The target was a cytidyltransferase-like domain-containing protein from unclassified Elusimicrobiota.

Target sequence, possibly a single domain of the protein: MRPRPLRRPRRTSALRRADLESKKPVTVFAAGCFNRIHPAHLRLLRQARVLGDVLVVVLSHDSHNRKPHSVASSLRKKRLEALGVADRVVVGDPHGFAATLRREKPDLLVLGYDQRLPDVETEQAVRAMGVTMVVMPWYPGKEDPRDARCD

Starting nanobody, numbered sequentially along the chain: QVQLQESGGGLVQAGGSLRLSCAVSGSTVSSLYMGWYRQAPGKQREFVASINPEGITFYRDSVKGRFTISRDNAKNTVYLQMNSLKPEDTAVYYCNAKRIRTGTYGGLSTYWGQGTQVTVSS

Computed backbone of the complex, before any changes:
């Protein structure tokens, strides 16, 4: 029986190669209506971006944007794209957020401190797909991101 | 230029605790978005915790209340205190640093450590 020498920095080298070969970017979702965009939204989105590699902002489909003065998703998308904070801006699936998750397959979903998943189907999809959730803390005396919500 | 060195991994029984350290060189730790990621065999790397320059902390849902990220600016080091460990926490843990590069839109400069193994036995 021959003892093998302890692994040296070459294990570290192998991990670096595995990291390079495990090159799928971590995709972060942040979702909302964004009928109006203000500095608190930009702060939230910037923080969401640094939690992964690619930030995708998901705008509610017009059928789920029920506020009295809602803005069409095409215009909301154009305005948000112009800010350059997100890598992609997409409109959510009209069948609901679970369908959007299945379509887009994010790795990480960022929620504002007071946001909830909209229904049980979405909760089940998050668990089944293994989507990581991060809830943003409330910042005392700072901008409230609740205006990004649809309800 | 920024270099990250993790330490503190090991074998621990379920319910136990470990403290991971990430020593930072080449930059001031408080100027960086510091975080911990983990990768189990056959799985994609996943977010665990982060601390931003303002000191605000963020956690993946499944570790909230069990793990604590912290920063010691004098030692230029970030820690991950892991309590109530479960077998599903078994992974290689990687320290990560991100800097928003100068400019209005700034890309990210991203730096990774080499990883430290955490094994939680039942």
């Amino acid at each position: 029986m021959r003892p093998r020498p302890l692994r040296r920095p070459r294990r570290t080298s192998a991990l670096r190669r595995a990291d390079l070969e495990s090159k799928k970017p971590v995709t972060v979702f942040a979702a909302g209506c964004f009928n109006r965009i203000h500095p608190a939204h930009l702060r939230l989105l910037r923080q969401a971006r640094v939690l992964g590699d690619v930030l995708v902002v998901v705008l509610s489909h017009d059928s789920h944007n029920r506020k009295p003065h809602s803005v069409a998703s095409s215009l909301r998308k154009k305005r948000l794209e112009a800010l350059g904070v997100a890598d992609r801006v997409v409109v959510g699936d009209p069948h609901g957020f679970a369908a959007t998750l299945r379509r887009e397959k994010p790795d990480l979903l960022v929620l504002g401190y007071d946001q909830r998943l909209p229904d049980v189907e979405t909760e089940q999809a998050v668990r089944a797909m293994g989507v990581t959730m991060v809830v943003m803390p409330w910042y005392p005396g700072k901008e409230d991101p609740r205006d990004a919500r649809c309800d | 230029q920024v270099q990250l060195q993790e330490s503190g991994g090991g074998l621990v029984q379920a319910g136990g605790s470990l403290r991971l350290s990430c020593a930072v060189s080449g930059s001031t730790v408080s100027s960086l978005y510091m975080g911990w990621y983990r990768q189990a065999p056959g799985k994609q790397r996943e977010f665990v915790a982060s601390i931003n320059p303002e000191g605000i902390t963020f956690y993946r849902d499944s570790v909230k209340g069990r793990f604590t990220i912290s920063r010691d600016n004098a030692k230029n080091t970030v820690y991950l205190q892991m309590n109530s460990l479960k077998p599903e926490d078994t992974a290689v843990y990687y320290c990560n640093a991100k800097r928003i590069r100068t400019g209005t839109y700034g890309g990210l400069s991203t730096y990774w450590g080499q990883g430290t193994q955490v094994t939680v036995s039942s």

All structures and effects on binding described here were computed, and none has been tested by experiment.

The first mutant, Ser109Tyr, was predicted to bind the target better than the starting nanobody. Neither the serine nor the tyrosine at this CDR3 position made a steady contact with the target, and the only difference elsewhere was that framework Asp61 stopped packing against target Met133. The contacts therefore did not explain the gain. The mutation was kept, and this mutant became the current lead.

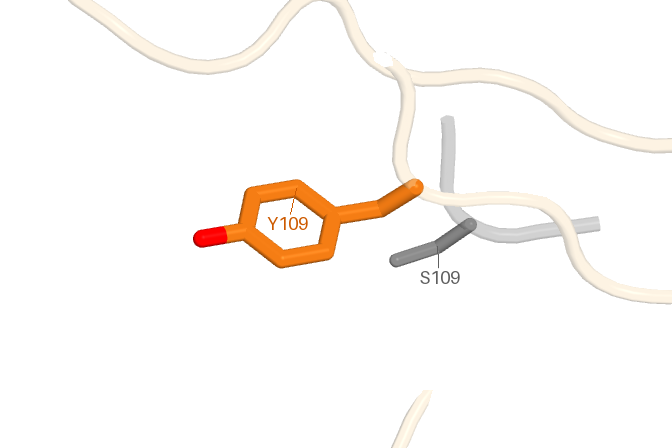
Ser109Tyr, with no target residue near enough to draw; in the close-ups, the old side chain is gray, the new one orange and target residues blue. These views use one predicted model apiece and draw its polar contacts as dashes; the discussion ignores those that don't recur across predictions.

With Tyr33Trp, the models suggested that the binder would hold the target far less avidly. Tyr33, in CDR1, rested on target Val50, and tryptophan did so too, but the binding pose shifted and binder Asn52 lost its hydrogen bond to target Gln47. The larger indole probably could not be accommodated without displacing its neighbors. Tyrosine stayed.

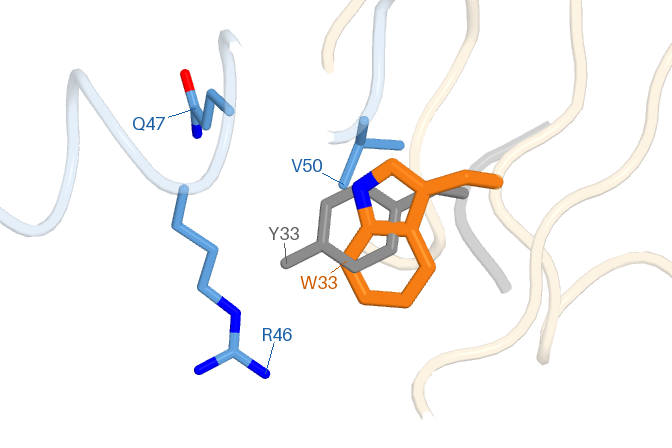
Tyr33Trp beside target Arg46, Gln47 and Val50.

Under Ser50Tyr, the predicted interface became weaker. The binder's Ser50, in CDR2, only grazed target Gln47 and Leu51, whereas tyrosine hydrogen-bonded to Gln47 and packed against Val50 and Leu51. That looked like a local gain, but the binder's Leu108 came away from target Val50. The long phenolic side chain may have filled the space at the expense of the surrounding fit, and it was not carried forward.

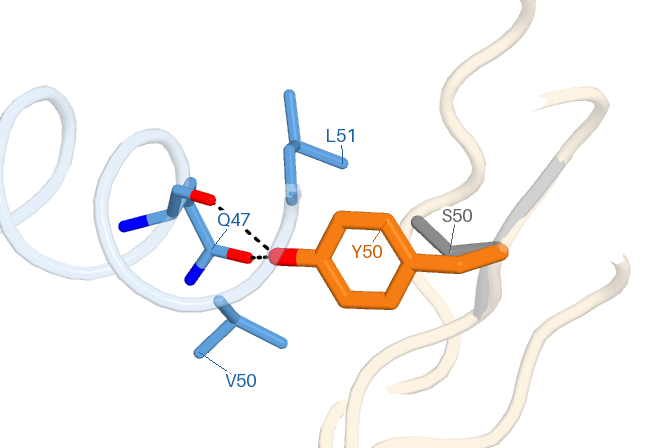
Ser50Tyr with target Gln47, Val50 and Leu51, the old binder superposed on the new pose.

The model output for Asn52Gln pointed to severely impaired binding. Asn52 of CDR2 hydrogen-bonded to target Gln47, while glutamine, one methylene longer, merely brushed Gln47 and Val50. The pose moved, and although framework Tyr37 picked up a contact with target Val26, binder Lys98 lost its hydrogen bond to the target's Val50 backbone. Since the amide group was the same, reach and geometry seemed to be what mattered. Asparagine was retained.

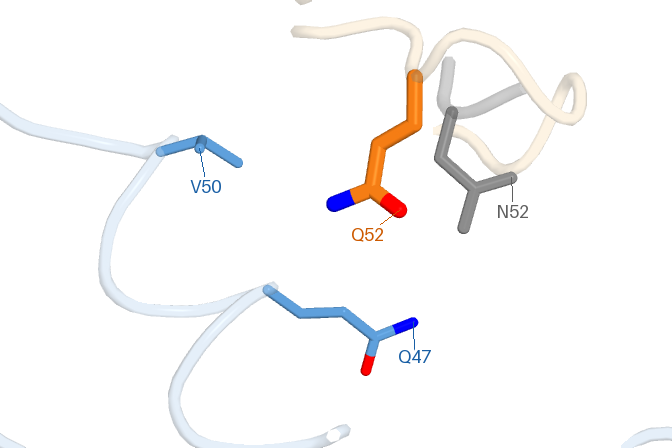
Asn52Gln next to target Gln47 and Val50.

Tyr33Arg was likewise expected to bind far less avidly than the current lead. The mutant could not be placed on the target with confidence, so there were no new contacts to compare with the tyrosine's packing on target Val50. A flexible, charged side chain was plausibly a poor partner for that nonpolar residue. Taken with the tryptophan result, this suggested a need for a ring of about tyrosine's size, and the mutation was dropped.

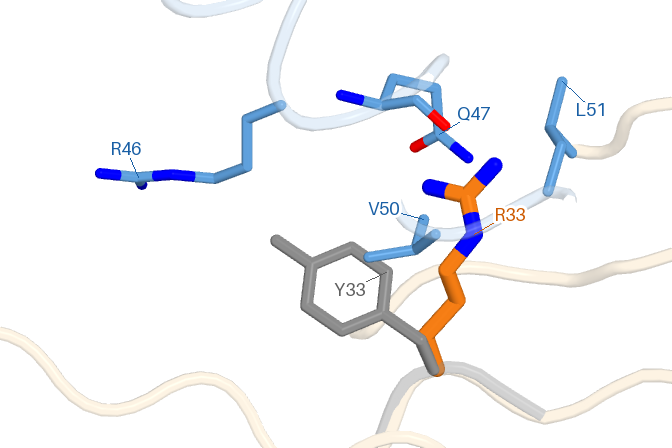
Ile-free view of Tyr33Arg superposed on the earlier design's pose, with target Arg46, Gln47, Val50 and Leu51.

Ile100Gln, in CDR3, made the modeled interface much weaker. Isoleucine packed against target Arg46, and so did glutamine, so the pattern of contacts gave no account of the loss. Arginine does offer a sizable aliphatic stem and a flat guanidinium face, and a hydrophobic side chain may cover these more profitably than a polar amide that is costly to desolvate. The current lead kept its isoleucine.

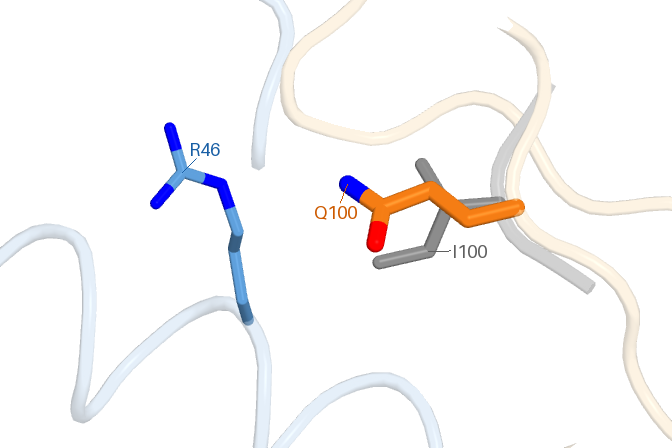
Ile100Gln against target Arg46.

For Thr57Ile, the prediction was a large loss of binding. This CDR2 threonine made only glancing contact with target Pro137, and isoleucine made no steady contact at all. The pose nevertheless shifted, breaking the hydrogen bond from binder Asn52 to target Gln47 and separating binder Ile56 from target Tyr139. Thr57 may have helped hold CDR2 in shape for those neighbors, and it was left in place.

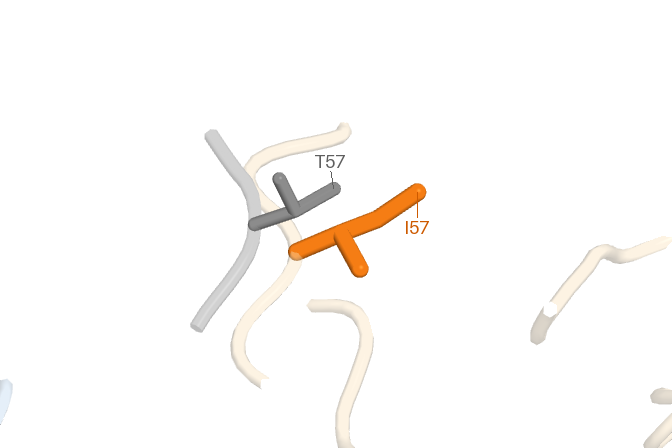
Thr57Ile, with no target residue close enough to be drawn.

With Tyr105Lys, the calculations suggested that the binder would hold the target about as well as before. The CDR3 tyrosine lay against target Leu42, Arg46 and Val85, whereas lysine only skimmed Ala82, Leu83 and Gly84. The pose shifted, binder Ile100 left target Arg46, and binder Asp61 regained its contact with target Met133. Either the tyrosine's packing was worth little or the rearrangement compensated for it. The mutation offered no advantage and was not kept.

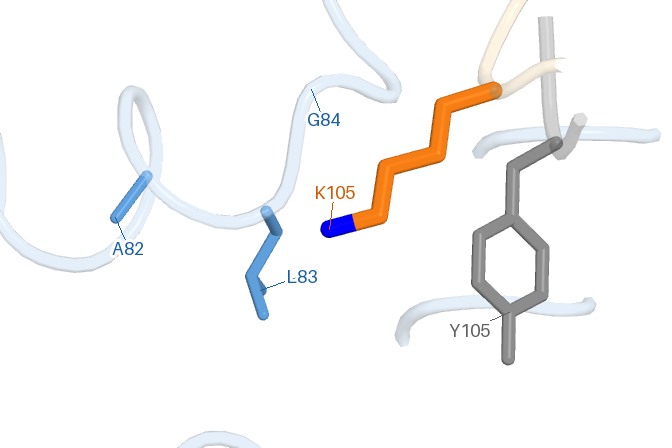
Tyr105Lys near target Ala82, Leu83 and Gly84, the old binder superposed on the new pose.

Ser50His strengthened the predicted interface. Where serine had scarcely reached the target, histidine hydrogen-bonded to Gln47 and packed on Val50 and Leu51, while framework Arg60 gave up its packing on target Thr132. Tyrosine had found these same three partners and fared worse, so making the contacts was not sufficient. The smaller imidazole probably supplied a polar group and a flat packing face with less crowding. The current lead now carried Ser50His/Ser109Tyr.

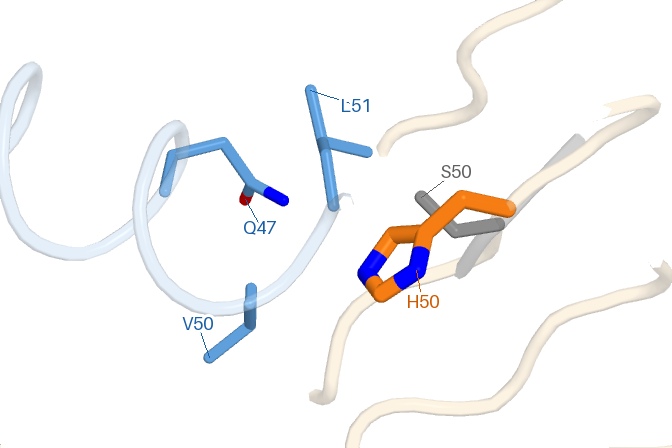
Ser50His with target Gln47, Val50 and Leu51.

The model output for Leu108Phe, in the binder's CDR3, indicated impaired binding. In the current lead this leucine packed on target Arg49, and phenylalanine spread across Arg46, Arg49 and Val50. At the same time binder Ile100 lost its contact with Arg46, which suggested that the ring had intruded on a surface already served by another CDR3 residue. Leucine was retained.

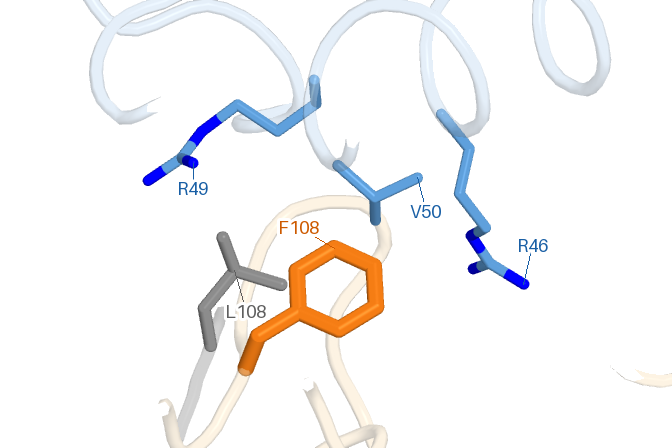
Leu108Phe against target Arg46, Arg49 and Val50.

Tyr105Val was expected to leave avidity for the target essentially unchanged. In the current lead, Tyr105 hydrogen-bonded to the backbone of target Leu42 and Arg43 and packed against Leu42, Arg46 and Val85. Valine preserved only the Val85 packing and formed a hydrogen bond to Arg46 through its own main chain. As with lysine, removing the ring cost little, implying that this side chain contributed less than its contacts suggested. The mutation was not adopted.

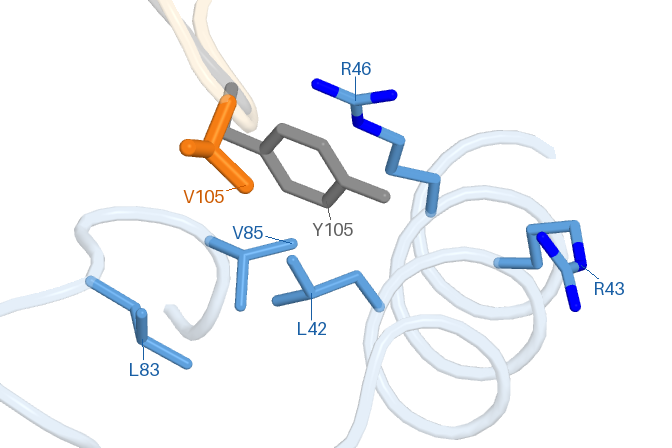
Tyr105Val among target Leu42, Arg43, Arg46, Leu83 and Val85.

Under Lys98Val, the computed interface became far weaker. Lys98 of CDR3 packed on target Val50 and hydrogen-bonded to its backbone, and the valine mutant yielded no reliable binding pose. A short, branched hydrocarbon can neither reach as far nor donate a side-chain hydrogen bond, so the likely cause was the loss of a polar anchor. Lysine stayed.

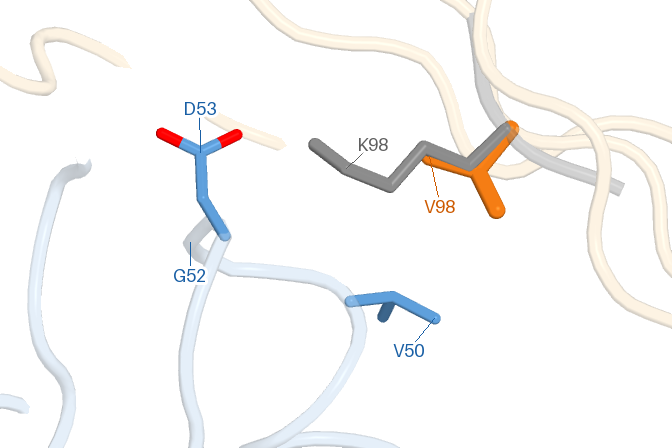
Lys98Val superposed on the earlier design's pose, with target Val50, Gly52 and Asp53.

The models gave Ile100Phe improved binding to the target. Phenylalanine kept the isoleucine's contact with target Arg46 and extended onto Val50. Two framework hydrogen bonds to the target backbone also appeared, from Tyr37 to Val50 and from Gln44 to Pro25, although binder Tyr105 stopped packing on Arg46 and Val85. An aromatic ring suits both an arginine and a valine, and bridging them may have seated the whole binder better. The current lead became Ser50His/Ile100Phe/Ser109Tyr.

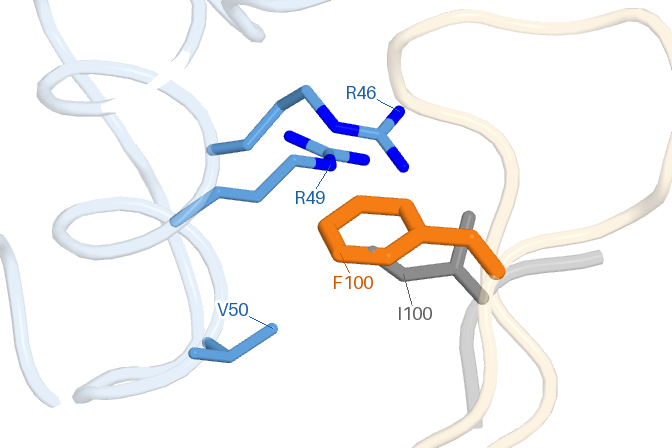
Ile100Phe with target Arg46, Arg49 and Val50.

With Tyr105His, the binder was predicted to hold the target much as before. Tyrosine now packed on target Leu42 and Leu83 and hydrogen-bonded to Arg46 through its main chain, and histidine reproduced all of this. A main-chain bond requires no particular side chain, which fitted the tolerance already seen for lysine and valine here. The current lead was unchanged.

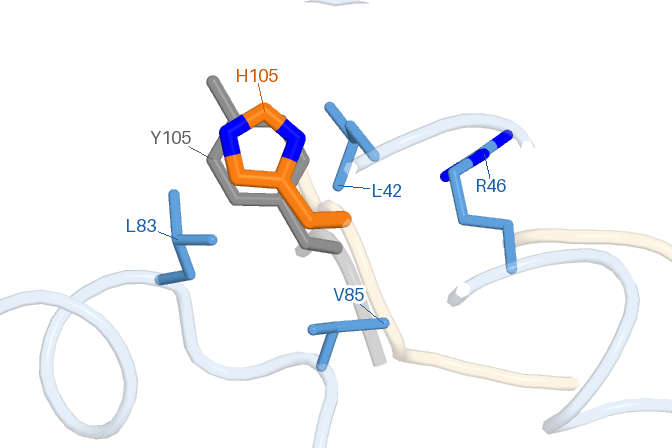
Tyr105His beside target Leu42, Arg46, Leu83 and Val85.

Phe100Gln weakened the modeled interface. Glutamine still packed on target Arg46 and even hydrogen-bonded to it, but the phenylalanine's contact with Val50 was gone, as was the main-chain hydrogen bond from binder Thr104 to Arg46. Glutamine had now done worse than both isoleucine and phenylalanine, supporting the inference that nonpolar coverage mattered more here than a side-chain hydrogen bond. Phenylalanine was kept.

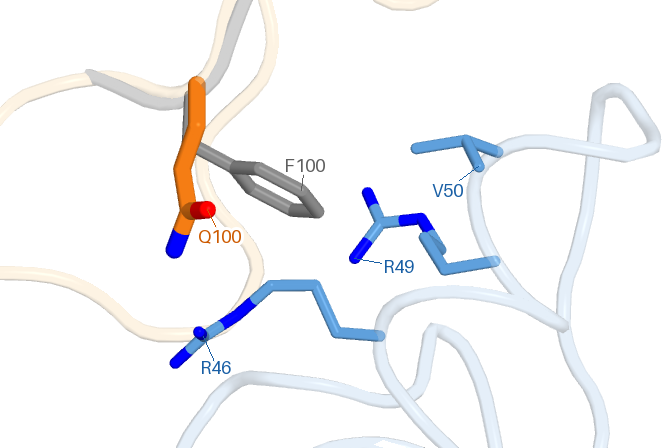
Phe100Gln with target Arg46, Arg49 and Val50.

The model output for Lys98Phe showed greatly impaired binding. As with valine, no trustworthy pose emerged in place of the one in which lysine packed on target Val50 and bonded to its backbone. A small and a large hydrophobe had now given the same result, so the missing positive charge or hydrogen-bond donor seemed a better explanation than size. The mutation was discarded.

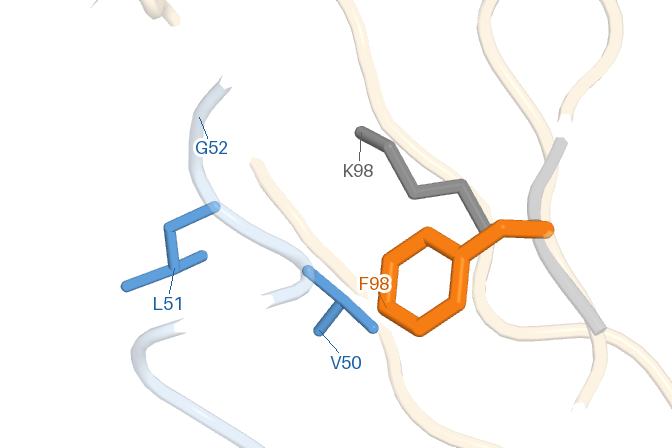
Lys98Phe superposed on the earlier design's pose, with target Val50, Leu51 and Gly52.

With Lys98Arg, the binder was expected to bind about as avidly as the current lead. Arginine still packed on target Val50, but its backbone hydrogen bond went to Gly52 instead, and it also packed on Gly52 and formed a salt bridge with Asp53. Meanwhile binder Tyr37 lost its hydrogen bond to the Val50 backbone and its packing on Leu51. The gains and losses apparently canceled, consistent with a site that accepted either long, basic side chain. Lysine was retained.

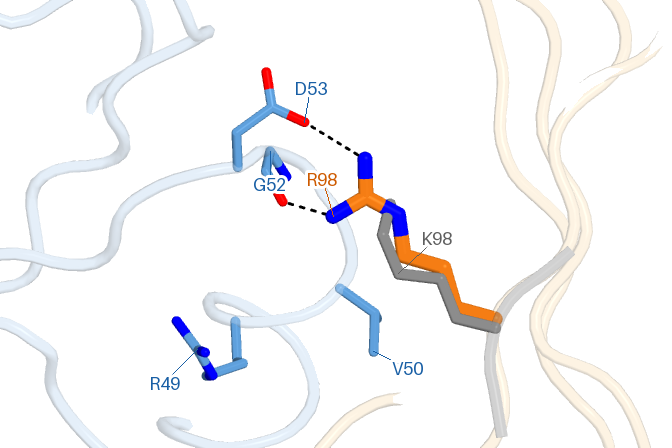
Lys98Arg with target Arg49, Val50, Gly52 and Asp53.

The best design overall was Ser50His/Ile100Phe/Ser109Tyr, which had a confidently modeled interface and was predicted to bind far better than the starting nanobody.

Final sequence: QVQLQESGGGLVQAGGSLRLSCAVSGSTVSSLYMGWYRQAPGKQREFVAHINPEGITFYRDSVKGRFTISRDNAKNTVYLQMNSLKPEDTAVYYCNAKRFRTGTYGGLYTYWGQGTQVTVSS

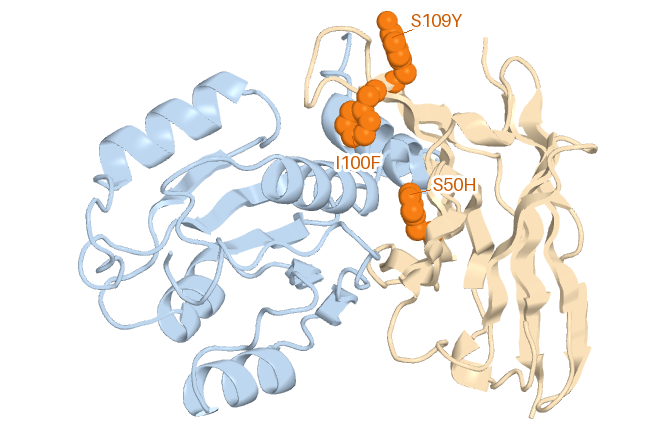
The final complex, with the target in pale blue, the binder in pale orange and the side chains that differ from the start as orange spheres.

Taken together, the predictions favored a binder that closely fitted the target's helical stretch from Arg46 to Leu51, with Val50 at its center. On the binder, the preferred residues were tyrosine at 33 to rest on Val50, a compact histidine at 50 to bond with Gln47 while covering Val50 and Leu51, and asparagine at 52 to reach Gln47. Position 98 called for a long, basic donor directed at the target backbone, position 100 for a hydrophobe, best of all phenylalanine, across Arg46 and Val50, and position 108 for leucine against Arg49 and Val50. Thr57 and Tyr109 were favored despite little or no direct contact, while position 105 accepted every substitution tried.

Around this center, binder Phe47, Ile56 and Phe58 together covered a largely nonpolar target surface that included Leu108, Val134, Met136, Pro137 and Tyr139. Framework Tyr37 and Gln44 added hydrogen bonds, and Arg45 formed a salt bridge with target Asp53. None of these binder residues was mutated, so their individual worth remained unknown. The models argued against oversized rings at binder positions 33, 50 and 108, arginine at 33, a longer amide at 52, isoleucine at 57, hydrophobes at 98 and glutamine at 100. Extra contacts from a mutated residue were no guarantee of better predicted binding, particularly when its neighbors lost their hold on the same helix.